# An antibody Fv against the Agaricicola taiwanensis DUF982 protein

The binder covered a protruding loop and its flanking strands on the DUF982 domain-containing protein from Agaricicola taiwanensis, along with part of a helix and the arginine-rich C-terminal tail. All structures and outcomes here come from computed models assessed at the interface, not from measurements.

Target: MDTKPFRDVTLQTRQIGRYLVIADTVRALRFLTDEWPGEQTDERQAAELICREVLEGKEPPELARLALVHAAKASGVFIADDPRPRR

Starting Fv: VH: EVQLVESGGALVQPGRSLRLSCAASGFTLKDYVIHWVRQAPGKGLEWVSGIDLITGRTGYADSVKGRFTISRDNAKNSLYLQVNSLRAEDTALYYCVKLELNPPGRGLVSNSLFYWGQGTLVTVSS VL: DIVMTQFPLSLPVTPGEPASISCRSSQSLETADGIQLLDWYLQKPGQSPQLLIYLASKQDSGVPDRFSGSGSGTDFTLKISRVEAEDVGVYYCMQNSGGYTFGQGTRLEIK

This is the structural model for those sequences.
């Protein structure tokens, strides 16, 4: 299955010391639909629709990434840079 | 070499306050998540407080919320735990713990309690 | 609050024999990606705790192969295939799915 990958997006969770890294449109859609941490917002709904269009081949994956970032910024959970080395 | 050195533990009476210190070497605190974990004598481990030094977020266990405050001094590469209104049940060895990210690069990324200091002992006794 | 329950609390073992420690959580520790948010720590006498196993089943660097972790959801197990004298100490499971909660500890002793 083509997951329509894109450059990593790092999201802050409510748990101190736990982050979510999303790097494809399939995972983004699941986060937006099933795991969204707050209220239903117009930005979340728009990002969901854009992710579906990307998975259908109607839009480029970069648009899903931008929509996810926009929705995450609106909800205060976006992290622009993840400086921590991975083990 | 990563090292964490705790200090400031003492014998005090109930209701008193202390400031515990955690001095870091071998890494820069401001880029990491640090926790305080305590262990009552002869007992198990209990998470107390944590700070994400990148974002400034803090968290506290319900047992200490409102009494304990975590803070930092980046110039001294040090973290502090102000412990107020001390009770007998706060008697414990207090560890400063640096988290490390677990290796999976995608999806949920979590931390393990990898680098522990030696602890500093707080005794609250009448 | 996620409660972590360990059993047994005391585990006397003959050297060279296997040991098994169980940890049960009050809620599933599994993420949407199938990741188990459970660690195992060993505190040897007079020492600070040390990480053994992370993500339920992954050995930390330098941990002997005789230590293995398994389990998912709410039920997790740490196994030591052949106990050695240096394995004496208290073993803790810890969840980091919601807050940070340790089990009560399992004291492993040589009998």
């Amino acid at each position: 299955m083509d997951t329509k990958p894109f450059r990593d997006v790092t999201l802050q969770t409510r748990q101190i010391g736990r982050y979510l890294v999303i790097a494809d449109t399939v995972r983004a859609l699941r986060f937006l639909t099933d795991e969204w941490p707050g209220e239903q917002t117009d930005e979340r709904q728009a990002a969901e629709l854009i992710c579906r269009e990307v998975l259908e081949g109607k839009e480029p994956p970069e648009l899903a990434r931008l929509a996810l970032v926009h929705a995450a910024k609106a909800s205060g959970v976006f992290i622009a840079d993840d400086p921590r080395p991975r083990r | 070499e990563v090292q964490l050195v705790e200090s400031g533990g003492a014998l005090v009476q109930p209701g008193r306050s202390l400031r515990l210190s955690c001095a870091a070497s071998g890494f820069t605190l401001k880029d990491y998540v640090i926790h305080w974990v305590r262990q009552a004598p002869g007992k198990g481990l209990e998470w107390v407080s944590g700070i994400d030094l990148i974002t400034g977020r803090t968290g506290y266990a319900d047992s200490v919320k409102g009494r304990f405050t975590i803070s930092r001094d980046n110039a001294k590469n040090s973290l502090y735990l102000q412990v107020n209104s001390l009770r007998a049940e706060d008697t414990a060895l207090y560890y400063c713990v640096k988290l490390e990210l677990n290796p999976p690069g995608r999806g949920l990324v979590s931390n393990s309690l990898f680098y522990w200091g030696q602890g500093t002992l707080v005794t609250v006794s009448s | 609050d996620i409660v972590m329950t360990q059993f047994p609390l005391s585990l006397p073992v003959t050297p060279g024999e296997p040991a098994s420690i169980s940890c049960r959580s009050s809620q599933s520790l599994e993420t949407a990606d199938g990741i188990q948010l459970l660690d195992w720590y060993l505190q040897k006498p007079g020492q600070s705790p040390q990480l053994l196993i992370y993500l339920a089943s992954k050995q930390d660097s330098g941990v002997p192969d005789r230590f293995s972790g398994s389990g998912s959801g709410t039920d997790f197990t740490l196994k030591i295939s052949r106990v050695e004298a240096e394995d004496v100490g208290v073993y803790y499971c810890m969840q980091n799915s919601g807050g940070y909660t340790f089990g009560q500890g399992t004291r492993l002793e040589i009998k």

HC and LC mark the binder's heavy and light chains, each numbered sequentially. Residues without either label belong to the target. Each round mutated the baseline, the best design up to that point.

## The heavy chain around G17 to A23

Round 1 changed HC R to W at position 106, and predicted affinity stayed about the same. The arginine, in CDR-H3, had rested against A23, while tryptophan found no lasting partner. That contact apparently contributed little, and the baseline stood.

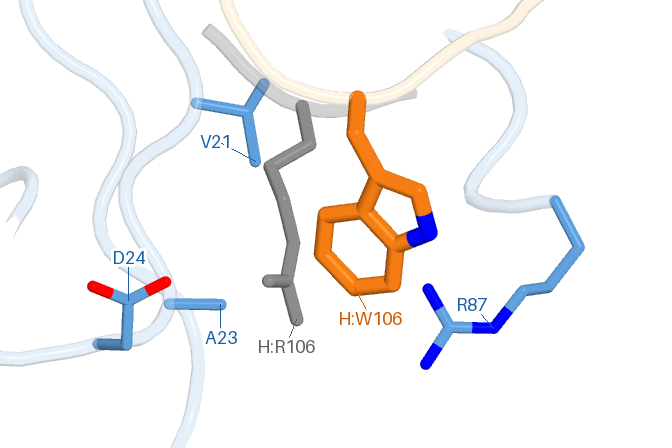
HC R to W at position 106 near target V21, A23, D24 and R87, with the old side chain gray, the new one orange and target residues blue. Here and below, any dashes link polar atoms that lie close in one sampled model; some don't hold up in repeat predictions, and the text doesn't count them.

Round 2 paired HC D to Q at position 31 with HC D to Q at position 52. Predicted affinity was lower. HC D31 in CDR-H1 had grazed R84, and HC D52 in CDR-H2 had hydrogen-bonded to Y19. The variant could not be placed reliably, so neither mutation could be singled out, and both were dropped.

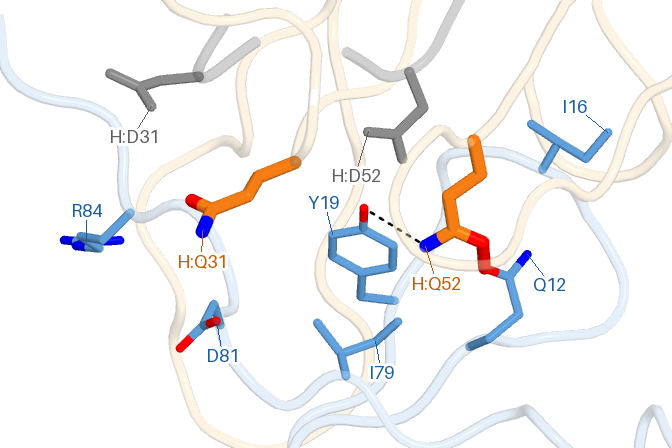
HC D to Q at positions 31 and 52, with target Q12, I16, Y19, I79, D81 and R84.

In round 3, HC D to N at position 52 gave far lower predicted affinity. Again the binding orientation was uncertain. Asparagine keeps aspartate's shape but, like glutamine, lacks its charge, so the bond to Y19 probably favors a carboxylate acceptor.

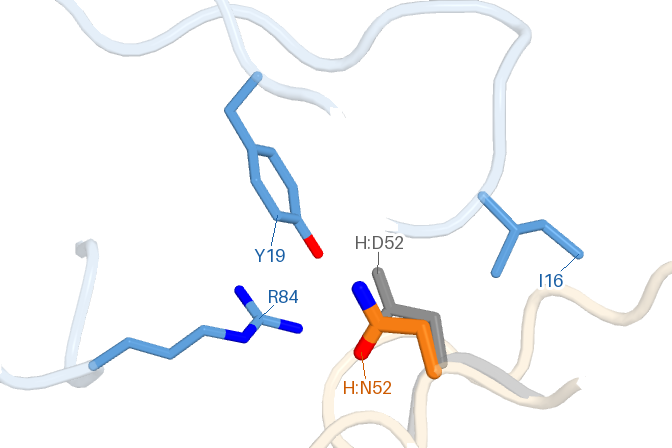
HC D to N at position 52, overlaid on the earlier design's pose, with target I16, Y19 and R84.

Round 4 tried HC N to Y at position 111, leaving predicted affinity essentially level. This CDR-H3 asparagine had hydrogen-bonded to the G17 backbone. Tyrosine instead lay against G17 and Y19 and bonded to R84, while HC R57 lost its packing on Q12 and R14. Gains and losses seemingly cancelled, and asparagine stayed.

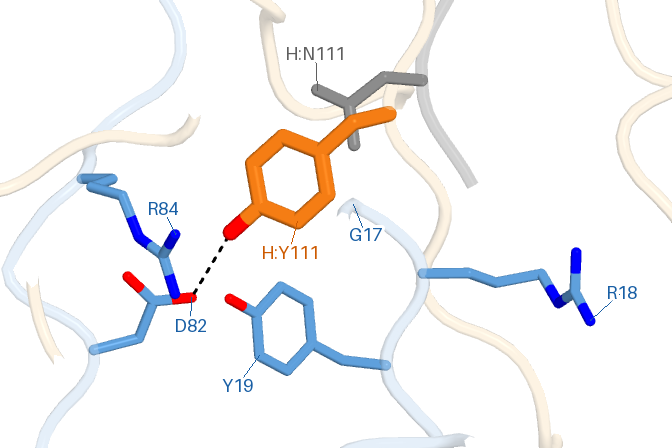
HC N to Y at position 111, with target G17, R18, Y19, D82 and R84.

Round 5 combined HC G to F at position 50 and HC L to S at position 99, and predicted affinity fell. The original residues had only brushed I16 and G17, respectively, and the variant yielded no trustworthy binding mode. Crowding by phenylalanine or lost support from leucine could explain the drop. Neither mutation was kept.

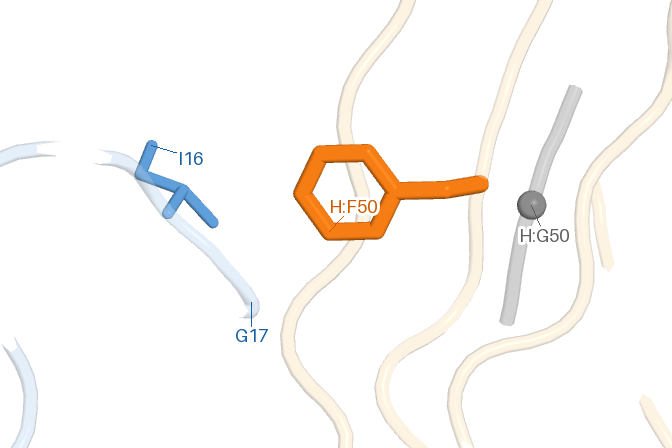
HC G to F at position 50, with target I16 and G17.

## CDR-L3 at the Q15–I16 loop

With LC Y to W at position 100 in round 6, predicted affinity was far higher. Tyrosine had packed against Q15 and hydrogen-bonded to the I16 backbone. Tryptophan gave up that bond but covered both residues, and HC T55 gained contact with I79. A broader ring over the exposed isoleucine was probably worth more than the hydroxyl. This became the baseline.

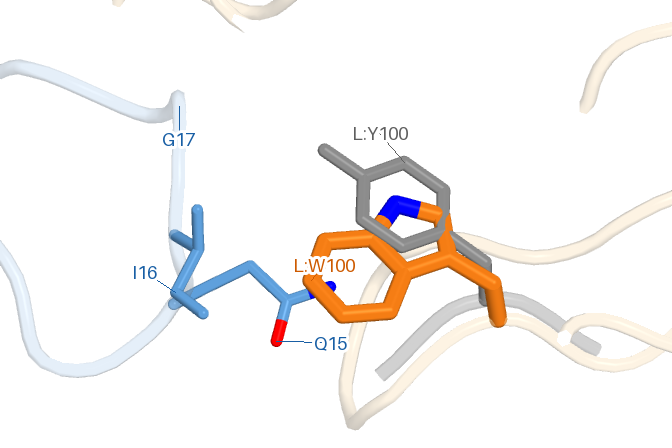
LC Y to W at position 100, with target Q15, I16 and G17.

## CDR-H3 along the strand and tail

Round 7 introduced HC G to R at position 107, which lowered predicted affinity. Glycine had formed a main-chain hydrogen bond with V21, whereas arginine made no persistent contact. New packing appeared on R18 and R30, but HC R106 lost a salt bridge to D8, and contacts with Y19 and I79 lapsed. Glycine's flexibility may help the loop lie along this strand, and it remained.

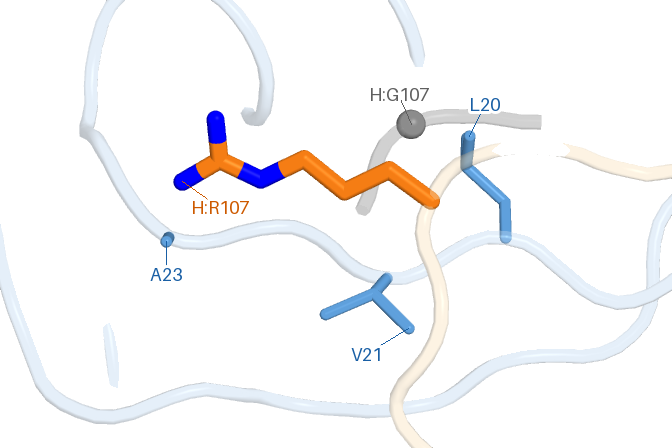
HC G to R at position 107, with target L20, V21 and A23.

Round 8 made HC L to V at position 101, and predicted affinity was higher. Leucine had touched Y19, P83, R84 and P85. Valine packed against R84 and R86 and made a main-chain bond with R87. HC D31 also reached P83 and HC I54 reached Y19 and R84, although HC N111 stopped packing on G17. The shorter side chain may have let the tail settle closer, and it joined the baseline.

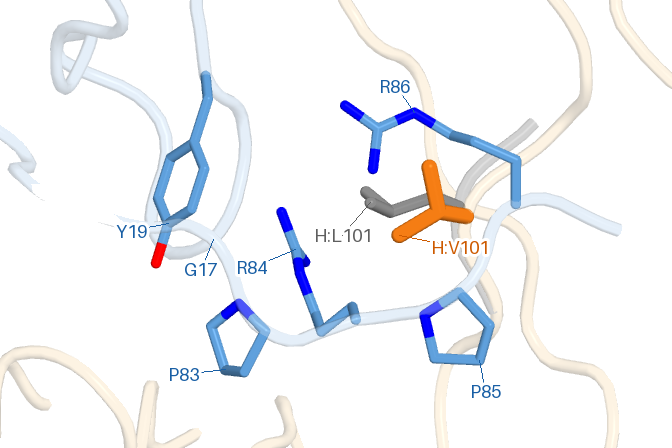
HC L to V at position 101, with target G17, Y19, P83, R84, P85 and R86.

HC S to I at position 110, in round 9, left predicted affinity far lower. Neither residue held a contact with the target, yet HC V101 lost its bond to R87. Direct contacts don't explain this, though a bulkier side chain may have distorted CDR-H3.

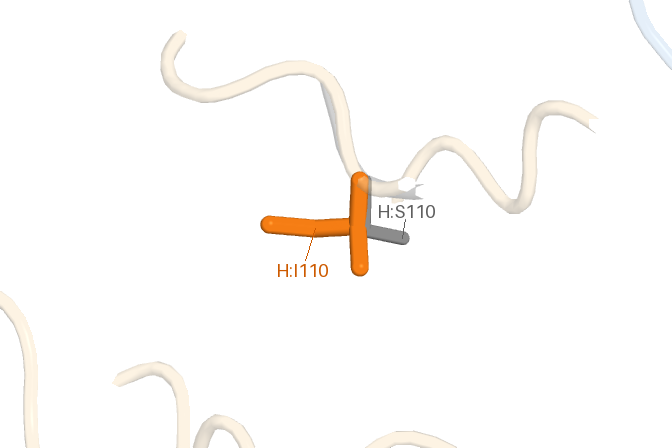
HC S to I at position 110, with no target residue close enough to show.

Round 10 applied HC G to R at position 107 to the updated baseline, and predicted affinity dropped sharply. The bond to V21 gave way to a glancing touch. HC V101 let go of R86 and R87, and HC N102 of R87, suggesting that the disturbance spread along the loop.

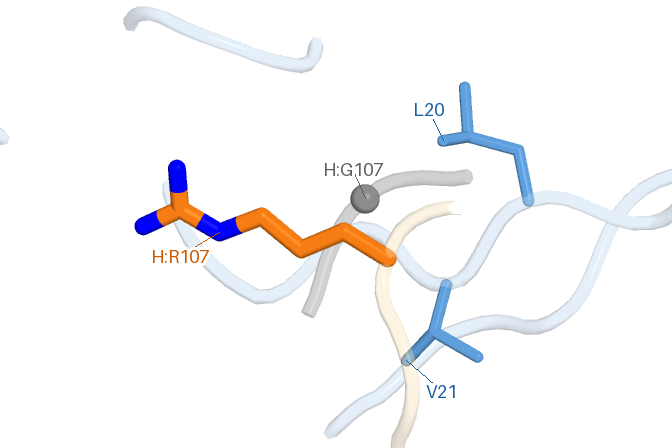
HC G to R at position 107, with target L20 and V21.

## CDR-H2 and CDR-L1

Round 11 swapped HC R to K at position 57, for much lower predicted affinity. Arginine had bonded to the T13 and R14 backbone while leaning on I16. Lysine kept only the I16 contact, and HC packing on P83, R84 and Y19 also receded. Charge alone was apparently insufficient, perhaps because the broad guanidinium group spans neighboring carbonyls better.

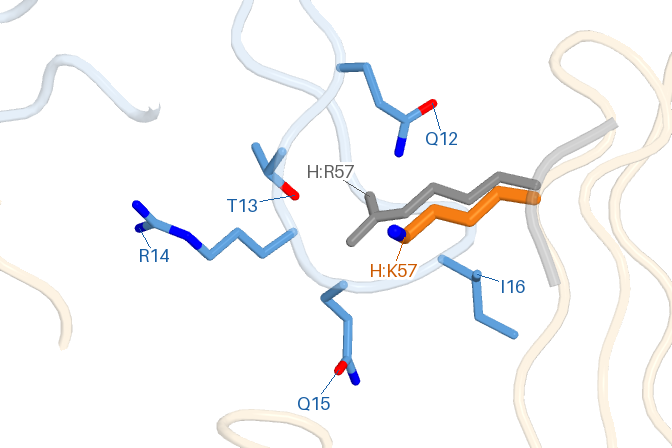
HC R to K at position 57, with target Q12, T13, R14, Q15 and I16.

Round 12 brought together HC T to I at position 58 and LC A to S at position 32. Predicted affinity rose. HC position 58 skimmed I16 both before and after. The LC alanine had hardly reached R30 and E35, whereas serine hydrogen-bonded to both and packed against R30. HC V33 lost contact with G17. The new hydroxyl is a plausible explanation, but neither mutation was tested alone. Both entered the baseline.

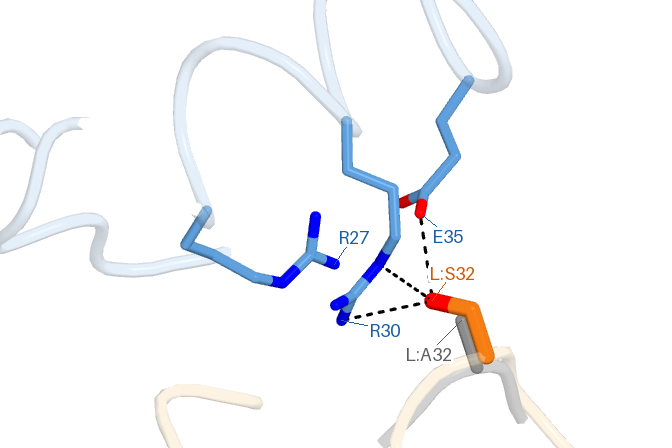
LC A to S at position 32, with target R27, R30 and E35.

## CDR-H3 beside G17 and V21

In round 13, HC G to R at position 107 plus HC N to W at position 111 made predicted affinity far lower. Arginine preserved the V21 bond this time. Tryptophan packed on G17 and kept the bond to its backbone, but lacked the bond asparagine now made to R84. HC V109 gained contact with R84, while other HC contacts with P83, R84 and R86 disappeared.

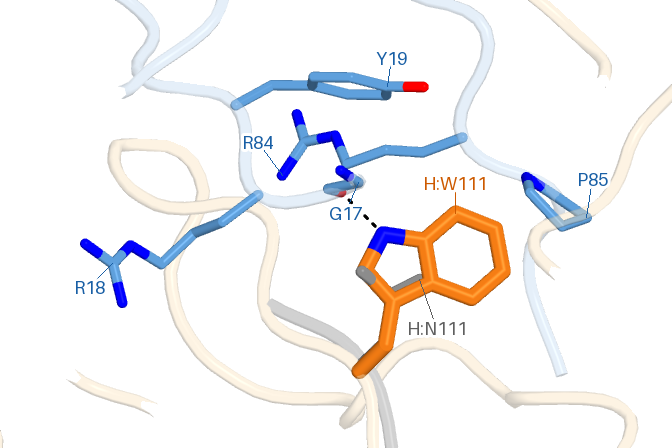
HC N to W at position 111, with target G17, R18, Y19, R84 and P85.

Round 14 tested HC G to R at position 107 alone, and predicted affinity was again far lower. Arginine scarcely reached V21 and the binder shifted, gaining a bond from HC N111 to the I16 backbone but losing packing on P83 and R84. Arginine may also be unwelcome on such a positively charged surface.

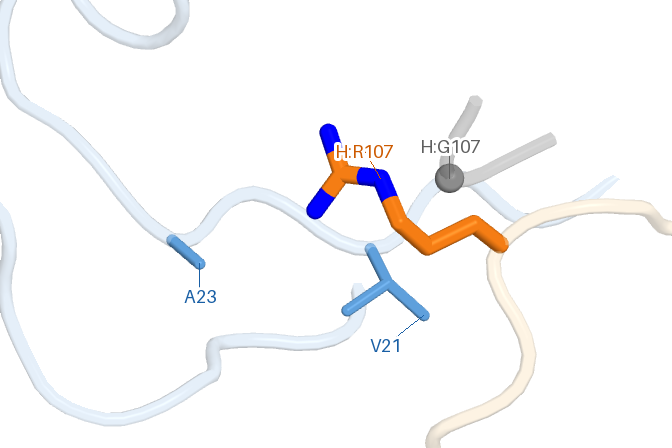
HC G to R at position 107, with target V21 and A23.

Round 15 isolated HC N to W at position 111, which also lowered predicted affinity steeply. The G17 bond survived, but the R84 bond and neighboring packing on P83, R84 and R86 did not. Size alone seems an unlikely cause, since tyrosine was tolerated on an earlier baseline. Asparagine and tyrosine both offer an oxygen to accept a bond from R84, and tryptophan does not.

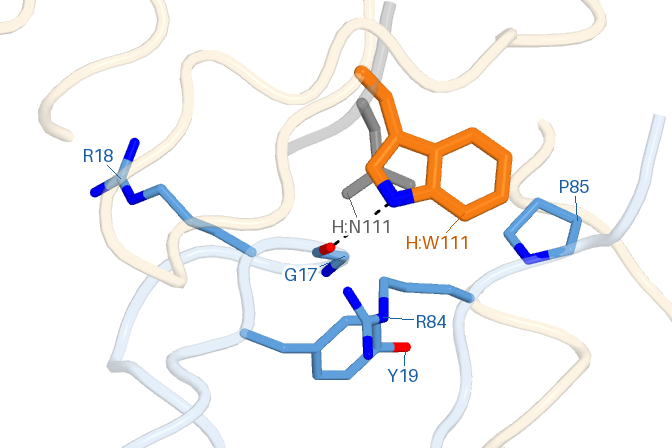
HC N to W at position 111, with target G17, R18, Y19, R84 and P85.

## CDR-H2 near Y19 and I79

Round 16 changed HC T to V at position 55, and predicted affinity came out far lower. Threonine had nestled against Q12, Y19 and I79. Valine lost Y19, while HC V109 lost R86 and HC V33 regained G17. These shifts hardly explain so large a drop, but threonine's hydroxyl may help shape CDR-H2.

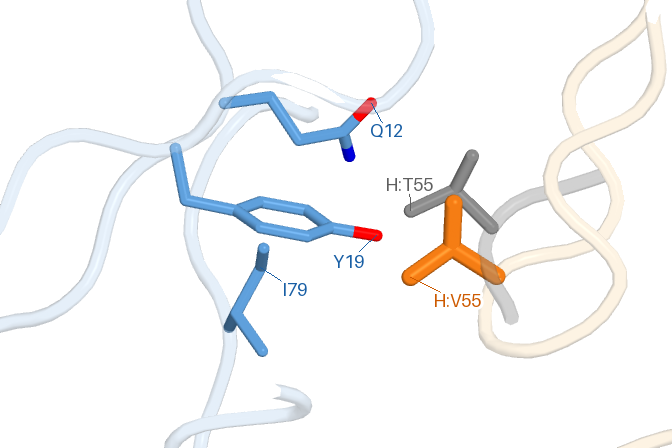
HC T to V at position 55, with target Q12, Y19 and I79.

## The whole interface

The best design was the round 12 baseline, carrying HC I58, HC V101, LC S32 and LC W100. Its modelled interface was confident, and its predicted affinity was far higher than the starting design's.

Final Fv: VH: EVQLVESGGALVQPGRSLRLSCAASGFTLKDYVIHWVRQAPGKGLEWVSGIDLITGRIGYADSVKGRFTISRDNAKNSLYLQVNSLRAEDTALYYCVKLEVNPPGRGLVSNSLFYWGQGTLVTVSS VL: DIVMTQFPLSLPVTPGEPASISCRSSQSLETSDGIQLLDWYLQKPGQSPQLLIYLASKQDSGVPDRFSGSGSGTDFTLKISRVEAEDVGVYYCMQNSGGWTFGQGTRLEIK

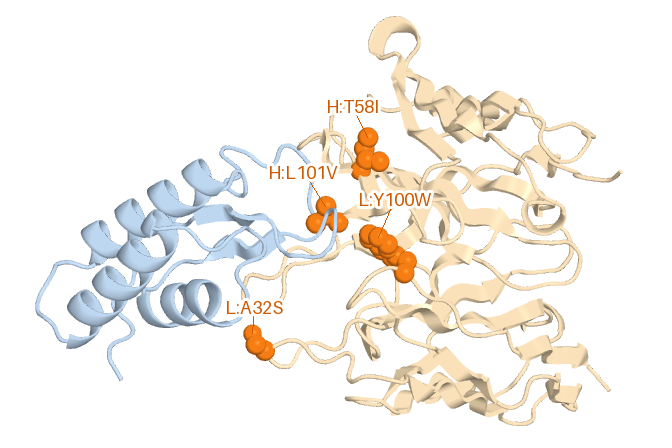
The final complex, with the target pale blue, the binder pale orange and side chains that differ from the start as orange spheres.

The predictions favor a binder that grips the T13–V21 stretch largely through its backbone. That meant arginine at HC 57 for T13 and R14, glycine at HC 107 beside V21, and HC V109 pairing with Y19. They also favor tryptophan at LC 100 over Q15 and I16, with aspartate at HC 52 and threonine at HC 55 against Y19.

Toward the tail, they favor compact valine at HC 101, small serine at HC 110, and a hydrogen-bond acceptor at HC 111 for R84. Serine at LC 32 suited R30 and E35, though its benefit was never separated from HC I58. LC D33 and LC D60 supplied salt bridges to R27, R30 and R87 but were not varied.

The things to avoid are arginine at HC 107, isoleucine at HC 110, tryptophan at HC 111, and seemingly conservative swaps at HC 52, 55 and 57, where a similar shape or charge did not preserve predicted affinity.